User: How does a small protein cover a patch where leucines and aromatic rings sit right beside charged glutamates? It has to bury the oily groups without stranding the charges. That is the problem at this site on the hydrogenase maturation protease from Ammonifex.

The target sequence is: MKLVEAIGKKFRAKKNVLVIGVGNAYRSDDAVGLVAARRIAEKGLTDVEVVNQTGDGAALIELWQDAGTVILVDIVQADAQPGSIHRFEAGVRPVPEEYFHYSTHLFGVAEAVELARALKKLPPRLIVYGVKGKDLSPGTNLSPEVEAAVPEVVDRALQDIHAAGATGELH

The starting 70-residue minibinder is: DDDDDDDDDERVRAIFRILQRMDDRGRARSMARALVKILDKEMLSKLLERFEEDDDGDEEIIEILRARLR

The two are predicted to dock like this:
């Protein structure tokens, strides 16, 4: 699904809610967004699309502009306890740029939100969840503190999903 | 009808300020490279003009915009 035709997404059926898991599956806690998104996808919700992204800001803007509600989950590097969860209403105000650092040469989530605001390409609602990471060394496992946060992040995201589709017709 | 042009001008100004305020000039240039794929040529032309009017405009961003418009 990666490198899938970015062009092709304009021809897909739109979903009311888009969940974006951001991360790198091979950098330990940097996978937390991917893990949370997978857990949400496993719920089998019919009006929710779940996709993975590396955090490339351009790809994010292309992806989210057609959705009604976007929920993004990413690692954050805040001065906070590992596993702490930080929720931002990105359509209302900027997310803290210092919380969202990338090792690539590309602009990331915080810059993408502000660029999309300037372009008038923000979705009607954009919620960003940041989970404070602990271990970013090579590896495929979350640290215990970060893994312990995943159920709560998923539960909070599910609450936002239900709020967005409050009258989601049939279960 | 002319309301769309005013919105475009406001968007160009906001984009220019974002690019100018970014501390990391490498990420700013990465954003510019993304913008040439996102914006239509009319908007890109306005953005280029705004950068060319600025004495301190980032020369690499200007070249990125020019290359797309040529």
């Amino acid at each position: 699904m990666k490198l899938v035709e970015a062009i092709g997404k304009k021809f897909r059926a739109k979903k009311n809610v888009l969940v974006i898991g951001v991360g790198n599956a091979y950098r330990s806690d940097d996978a937390v967004g991917l893990v949370a998104a997978r857990r949400i996808a496993e719920k089998g919700l019919t009006d929710v699309e779940v996709v993975n992204q590396t955090g490339d800001g351009a790809a994010l803007i292309e992806l989210w502009q057609d959705a009604g509600t976007v929920i993004l989950v990413d690692i954050v590097q805040a001065d906070a306890q590992p596993g702490s969860i930080h929720r931002f209403e990105a359509g209302v105000r900027p997310v803290p740029e210092e919380y969202f650092h990338y090792s690539t040469h590309l602009f990331g989530v915080a810059e993408a939100v502000e660029l999309a605001r300037a372009l008038k390409k923000l979705p009607p609602r954009l919620i960003v969840y940041g989970v404070k990471g602990k271990d970013l060394s090579p590896g495929t496992n979350l640290s215990p503190e970060v893994e312990a946060a995943v159920p709560e992040v998923v539960d909070r995201a599910l609450q936002d999903i239900h709020a967005a589709g409050a009258t989601g017709e049939l279960h | 009808d002319d309301d769309d042009d005013d919105d475009d001008d406001e968007r160009v100004r906001a984009i220019f300020r974002i690019l100018q305020r970014m501390d990391d000039r490498g990420r700013a240039r990465s954003m510019a490279r993304a913008l040439v794929k996102i914006l239509d040529k009319e908007m890109l032309s306005k953005l280029l003009e705004r950068f060319e009017e600025d004495d301190d405009g980032d020369e690499e961003i200007i070249e990125i915009l020019r290359a797309r418009l040529r």

Model: Every structure and binding outcome here is a prediction from a modeled interface, not a measurement. At the start, the binder contacts the target through R11 and I18 in helix 1, R27, S30, M31, A34, L35 and I38 in helix 2, and loop residues M22 and L39. Each variant is compared with the parent sequence, meaning the best design so far.

User: Does the I38V variant lose affinity for the target?

Model: Yes, the predicted loss is large. Binder I38, in helix 2, rests against target L119 and K121, while valine makes no lasting contact. Being one carbon smaller, it probably cannot reach them. The parent sequence keeps I38.

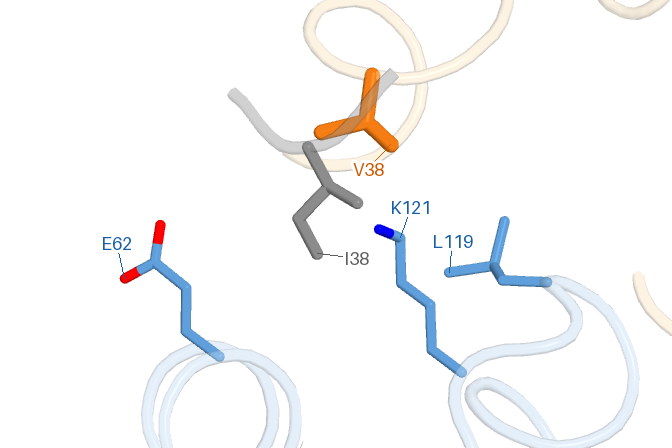
Binder mutation I38V near target E62, L119 and K121, with the old side chain gray, the new one orange and target residues blue. Each close-up shows one of several predicted models, with close polar atoms joined by dashes; the description keeps to bonds found in a majority of the models.

User: Determine whether A34K retains, exceeds, or falls short of the binding of the parent sequence.

Model: It is predicted to fall far short. Binder A34, in helix 2, sits against target A58 and F107, and the lysine variant cannot be placed reliably on the target. A long, charged side chain probably does not fit where a methyl group does, so A34 stays.

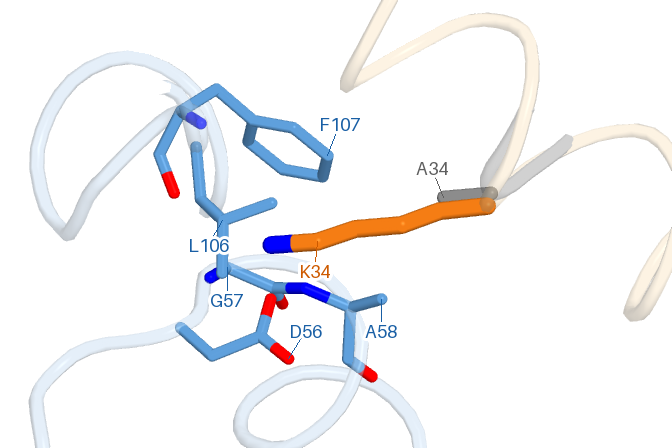
A34K superimposed on the parent pose, with target D56, G57, A58, L106 and F107.

User: Is it correct to say that D23G outperforms the parent sequence?

Model: Correct; it is predicted to bind better. Neither residue at this binder loop position holds a target contact, but binder R27 gains packing against target Y102 and E111. Glycine's backbone freedom may let the neighboring helix settle differently. D23G joins the parent sequence.

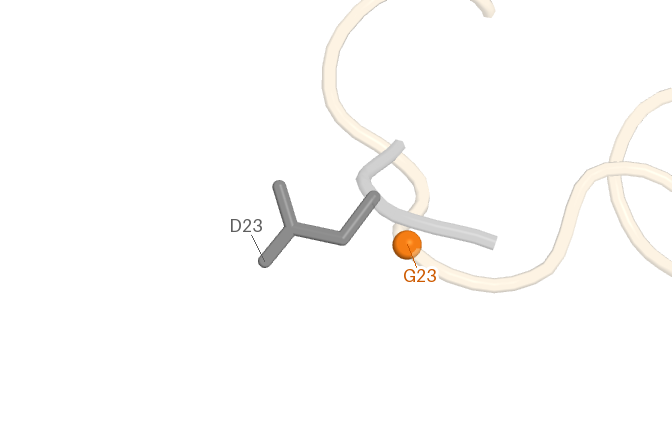
D23G, with no target residue near enough to draw.

User: I need a binder at least as good as the parent sequence. Does I15W clear that bar?

Model: No, its predicted binding is far weaker. Binder I15, in helix 1, just brushes target L115, A118 and L119, and tryptophan leaves no dependable bound arrangement. The bulky indole may crowd the two helices apart. I15 stays.

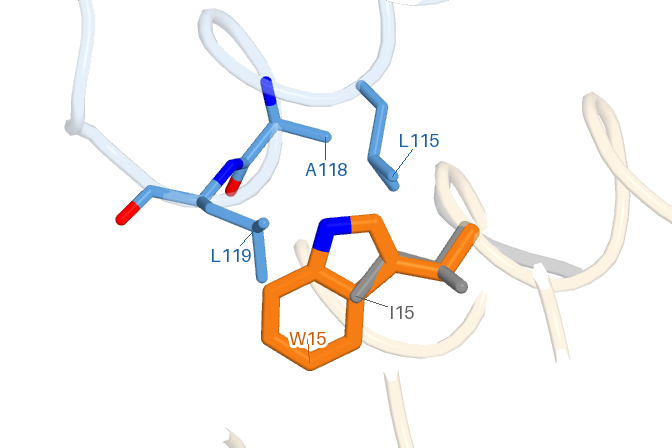
I15W superimposed on the parent pose, with target L115, A118 and L119.

User: Does S30T lose affinity?

Model: Yes, computed affinity drops sharply. At this helix 2 position, both serine and threonine hydrogen-bond to the backbone of target H105, but binder R27 loses its packing against target E111. The added methyl may shift the helix, though the contacts hardly explain so large a drop. S30 stays.

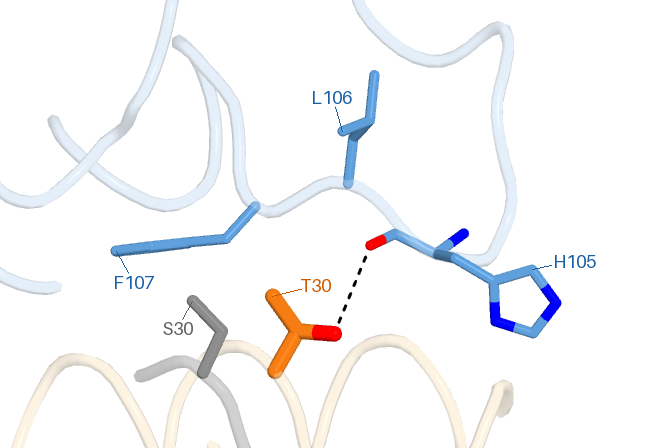
S30T beside target H105, L106 and F107.

User: Does R11G retain, exceed, or fall short of the parent sequence's binding?

Model: It falls far short in the prediction. Binder R11, in helix 1, lies against target A118 and K120, whereas glycine only grazes A118. Binder R27 also loses packing with target Y102 and E111, and binder L35 with target L119. Glycine removes the side chain and tends to destabilize helices, which could explain the distant losses. It is not carried forward.

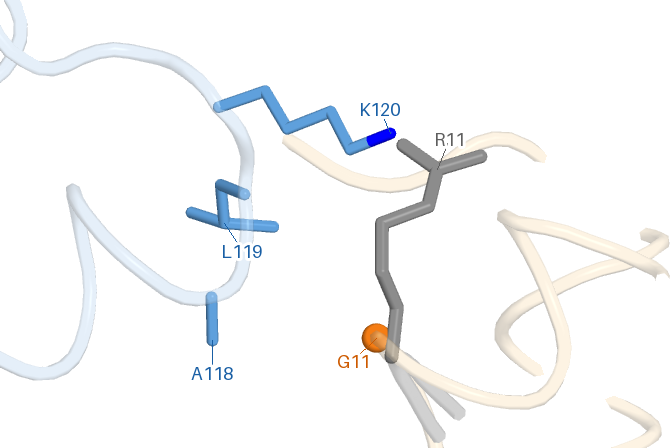
R11G beside target A118, L119 and K120.

User: Is it correct that A34S outperforms the parent sequence?

Model: Incorrect; it is predicted to underperform by a wide margin. Binder A34 packs against target F107, while serine only skims target A58. Binder M22 loses packing with target E111, as does binder R27 with target Y102 and E111. Together with A34K, this suggests the position needs something both small and nonpolar. Alanine remains.

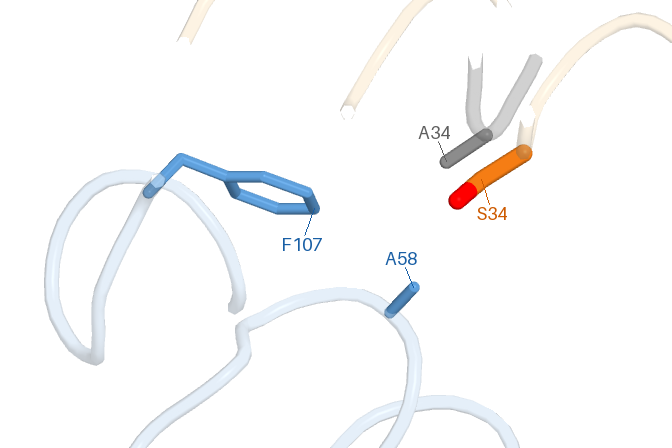
A34S beside target A58 and F107.

User: I need to at least match the parent sequence. Does V12S with M31I manage that?

Model: No, the pair is expected to bind far more weakly. Binder V12, in helix 1, has no persistent target contact, while M31, in helix 2, lies across target F107, E111 and L115. The variant has no reliable pose. Serine might weaken the binder's fold, or branched isoleucine might fit poorly, but the effects cannot be separated. Neither mutation is kept.

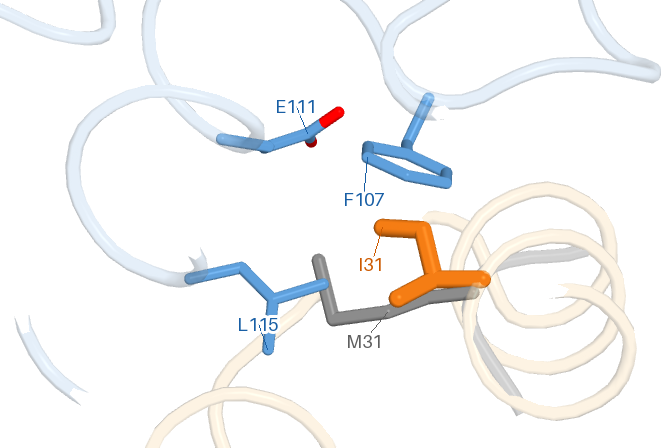
M31I superimposed on the parent pose, with target F107, E111 and L115.

User: Does R27Y lose affinity for the target?

Model: Yes, much of the predicted affinity is lost. Binder R27, in helix 2, packs against target Y102, L106, F107 and E111 and forms a salt bridge with E111. Tyrosine keeps most of that packing but loses Y102 and the bridge. A neutral ring apparently cannot replace the charge pairing, and R27 stays.

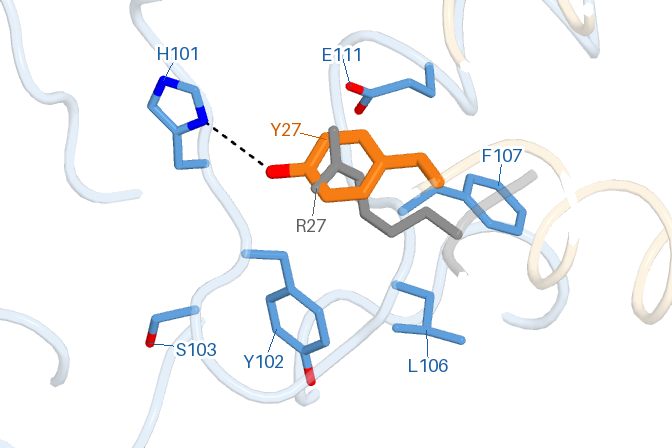
R27Y among target H101, Y102, S103, L106, F107 and E111.

User: Determine whether R27L retains, exceeds, or falls short of the parent sequence's binding.

Model: It falls far short in modeled binding. No trustworthy pose emerges, so leucine's contacts are unknown. It has neither arginine's reach nor a charge to offer target E111, which plausibly accounts for the loss. The parent sequence is unchanged.

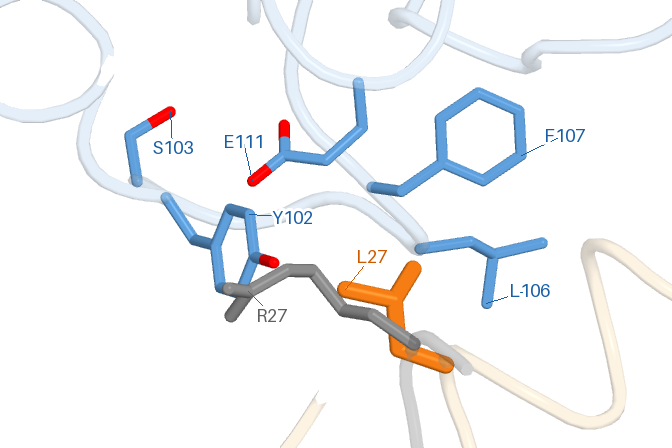
R27L with target Y102, S103, L106, F107 and E111.

User: Is it correct to say that A14I with G26H outperforms the parent sequence?

Model: Incorrect; its predicted binding is much worse. In binder helix 1, I14 turns a glancing contact with target A118 into packing. In helix 2, H26 only brushes target T104 and H105, as glycine does. Meanwhile binder R27 loses packing with target Y102 and E111, so added bulk at either position may displace it. Both mutations are dropped.

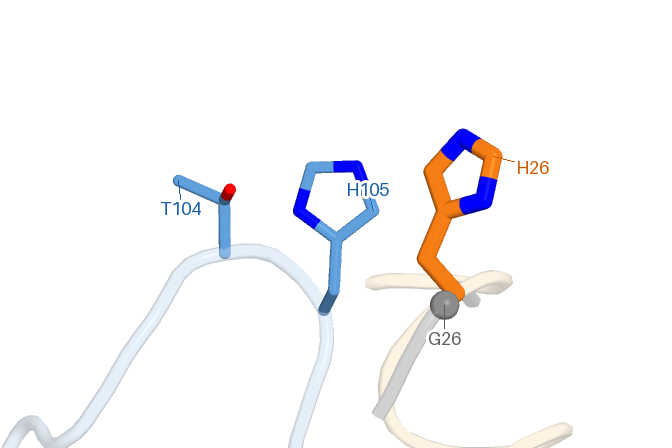
G26H beside target T104 and H105.

User: I need binding at least as good as the parent sequence's. Does L19I clear that bar?

Model: Yes, and it is predicted to surpass it. Neither side chain at this helix 1 position holds a target contact, yet binder S30 gains a hydrogen bond to the backbone of target F107. The effect looks indirect, perhaps through altered packing within the binder. L19I is carried forward with D23G.

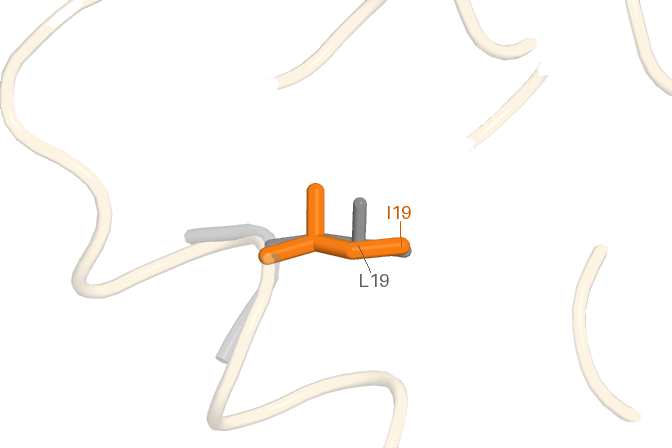
L19I, with no target residue close enough to show.

User: Does R27H lose affinity?

Model: Yes, a large loss is predicted. In this parent sequence, binder R27 packs against target Y102, S103, L106, F107 and E111. Histidine keeps S103, L106 and F107 and hydrogen-bonds to the backbones of S103 and L106, but gives up Y102 and E111, including the salt bridge. Mostly neutral histidine thus shares a shortcoming with tyrosine and leucine, pointing to a need for a long, positive side chain. R27 stays.

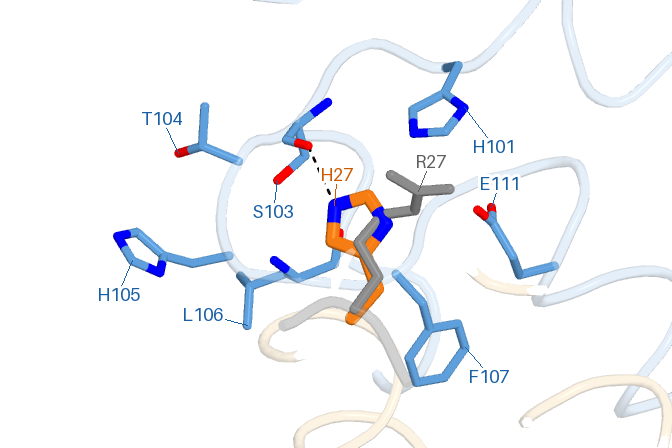
R27H among target H101, S103, T104, H105, L106, F107 and E111.

User: Does R11M with D24N retain, exceed, or fall short of the parent sequence's binding?

Model: It exceeds it in the prediction. In binder helix 1, R11 lies against target K120, while M11 meets target L119. Binder loop position 24 only grazes target T104 either way, and binder D7 loses a salt bridge to target K120. Unlike glycine, methionine keeps a long, helix-friendly side chain, and it removes a positive charge beside a lysine. That may help, but D24N could contribute too. Both enter the parent sequence.

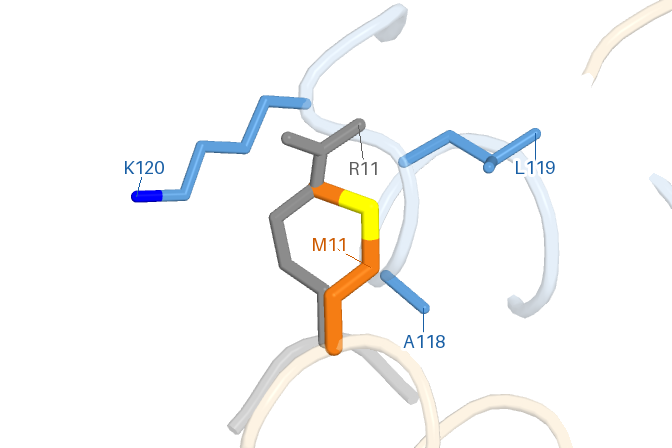
R11M beside target A118, L119 and K120.

User: Is it correct that I15F with S30T outperforms the parent sequence?

Model: Incorrect; it is computed to bind far worse. Binder I15 now packs against target L115, and binder S30 touches target L106 and hydrogen-bonds to the F107 backbone. The variant yields no credible bound structure. Both mutations are suspect, given the earlier results for I15W and for S30T alone, and neither is kept.

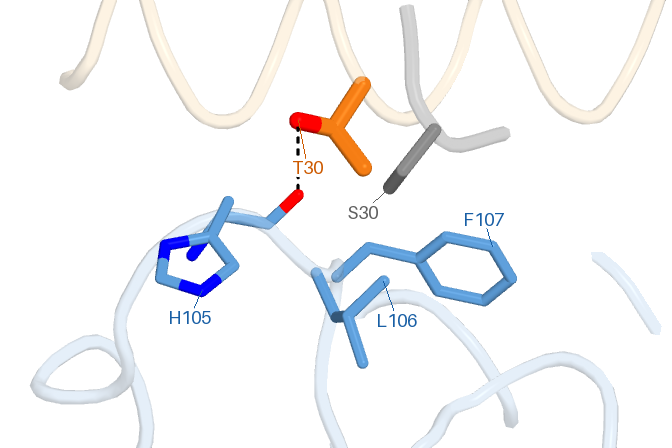
S30T with target H105, L106 and F107.

User: I need something no worse than the parent sequence. Does A14E with M31I qualify?

Model: No, predicted binding falls far short. Binder E14 packs against target A118, which alanine only skims, while binder I31 keeps target F107 and L115 but loses E111. Binder M11, I15 and A34 gain packing with target K120, L119 and A58, respectively. However, binder I18 loses target E114, and binder R27 loses target Y102 and F107. The binder may be tilting away from the aromatic loop. M31I is never tested alone, so blame remains uncertain, and both mutations are dropped.

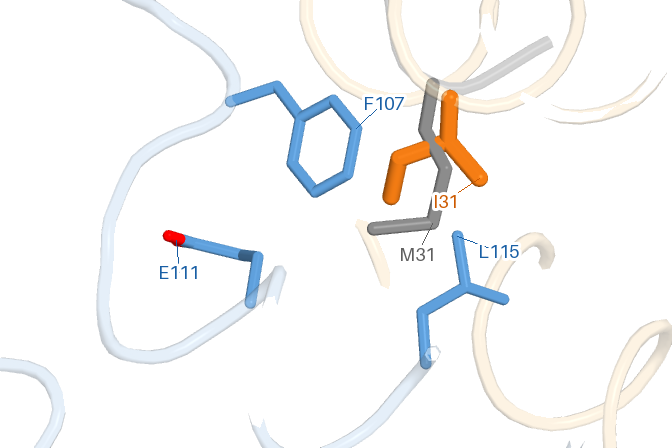
M31I beside target F107, E111 and L115.

User: Which design is best overall, and what does this target want from a binder?

Model: The best carries R11M, L19I, D23G and D24N. It is predicted to bind far better than the start, with a confidently modeled interface.

Its sequence is: DDDDDDDDDEMVRAIFRIIQRMGNRGRARSMARALVKILDKEMLSKLLERFEEDDDGDEEIIEILRARLR

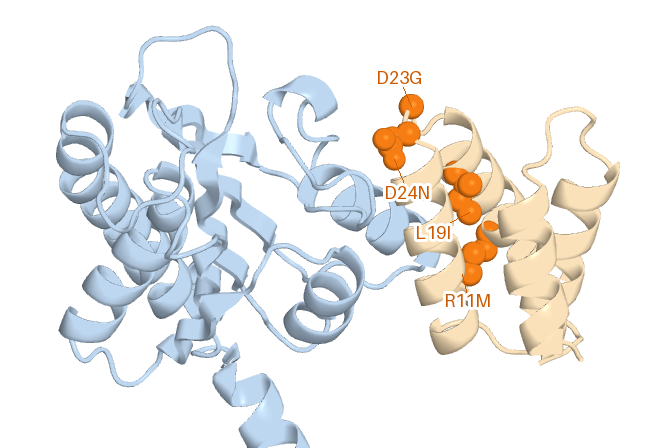
The whole final complex, with the target pale blue, the binder pale orange and side chains that differ from the start as orange spheres.

The predictions favor arginine at binder position 27, pairing with target E111 while lying against Y102, L106 and F107. Further along binder helix 2, they favor small residues facing the target loop: S30 for its hydrogen bond to the F107 backbone, and nonpolar A34 against F107. Larger hydrophobic residues complete that face, with binder M31, L35 and I38 together covering target F107, L115 and L119. Binder M11, I15, I18 and M22 add nonaromatic, nonpolar packing against target L119, L115, E114 and E111, respectively.

The predictions disfavor neutral replacements for binder R27, lysine or serine at 34, threonine at 30, valine at 38, tryptophan at 15 and glycine at 11. They favor leaving the helix 2 contact face intact and making modest changes around it, in helix 1 and the connecting loop.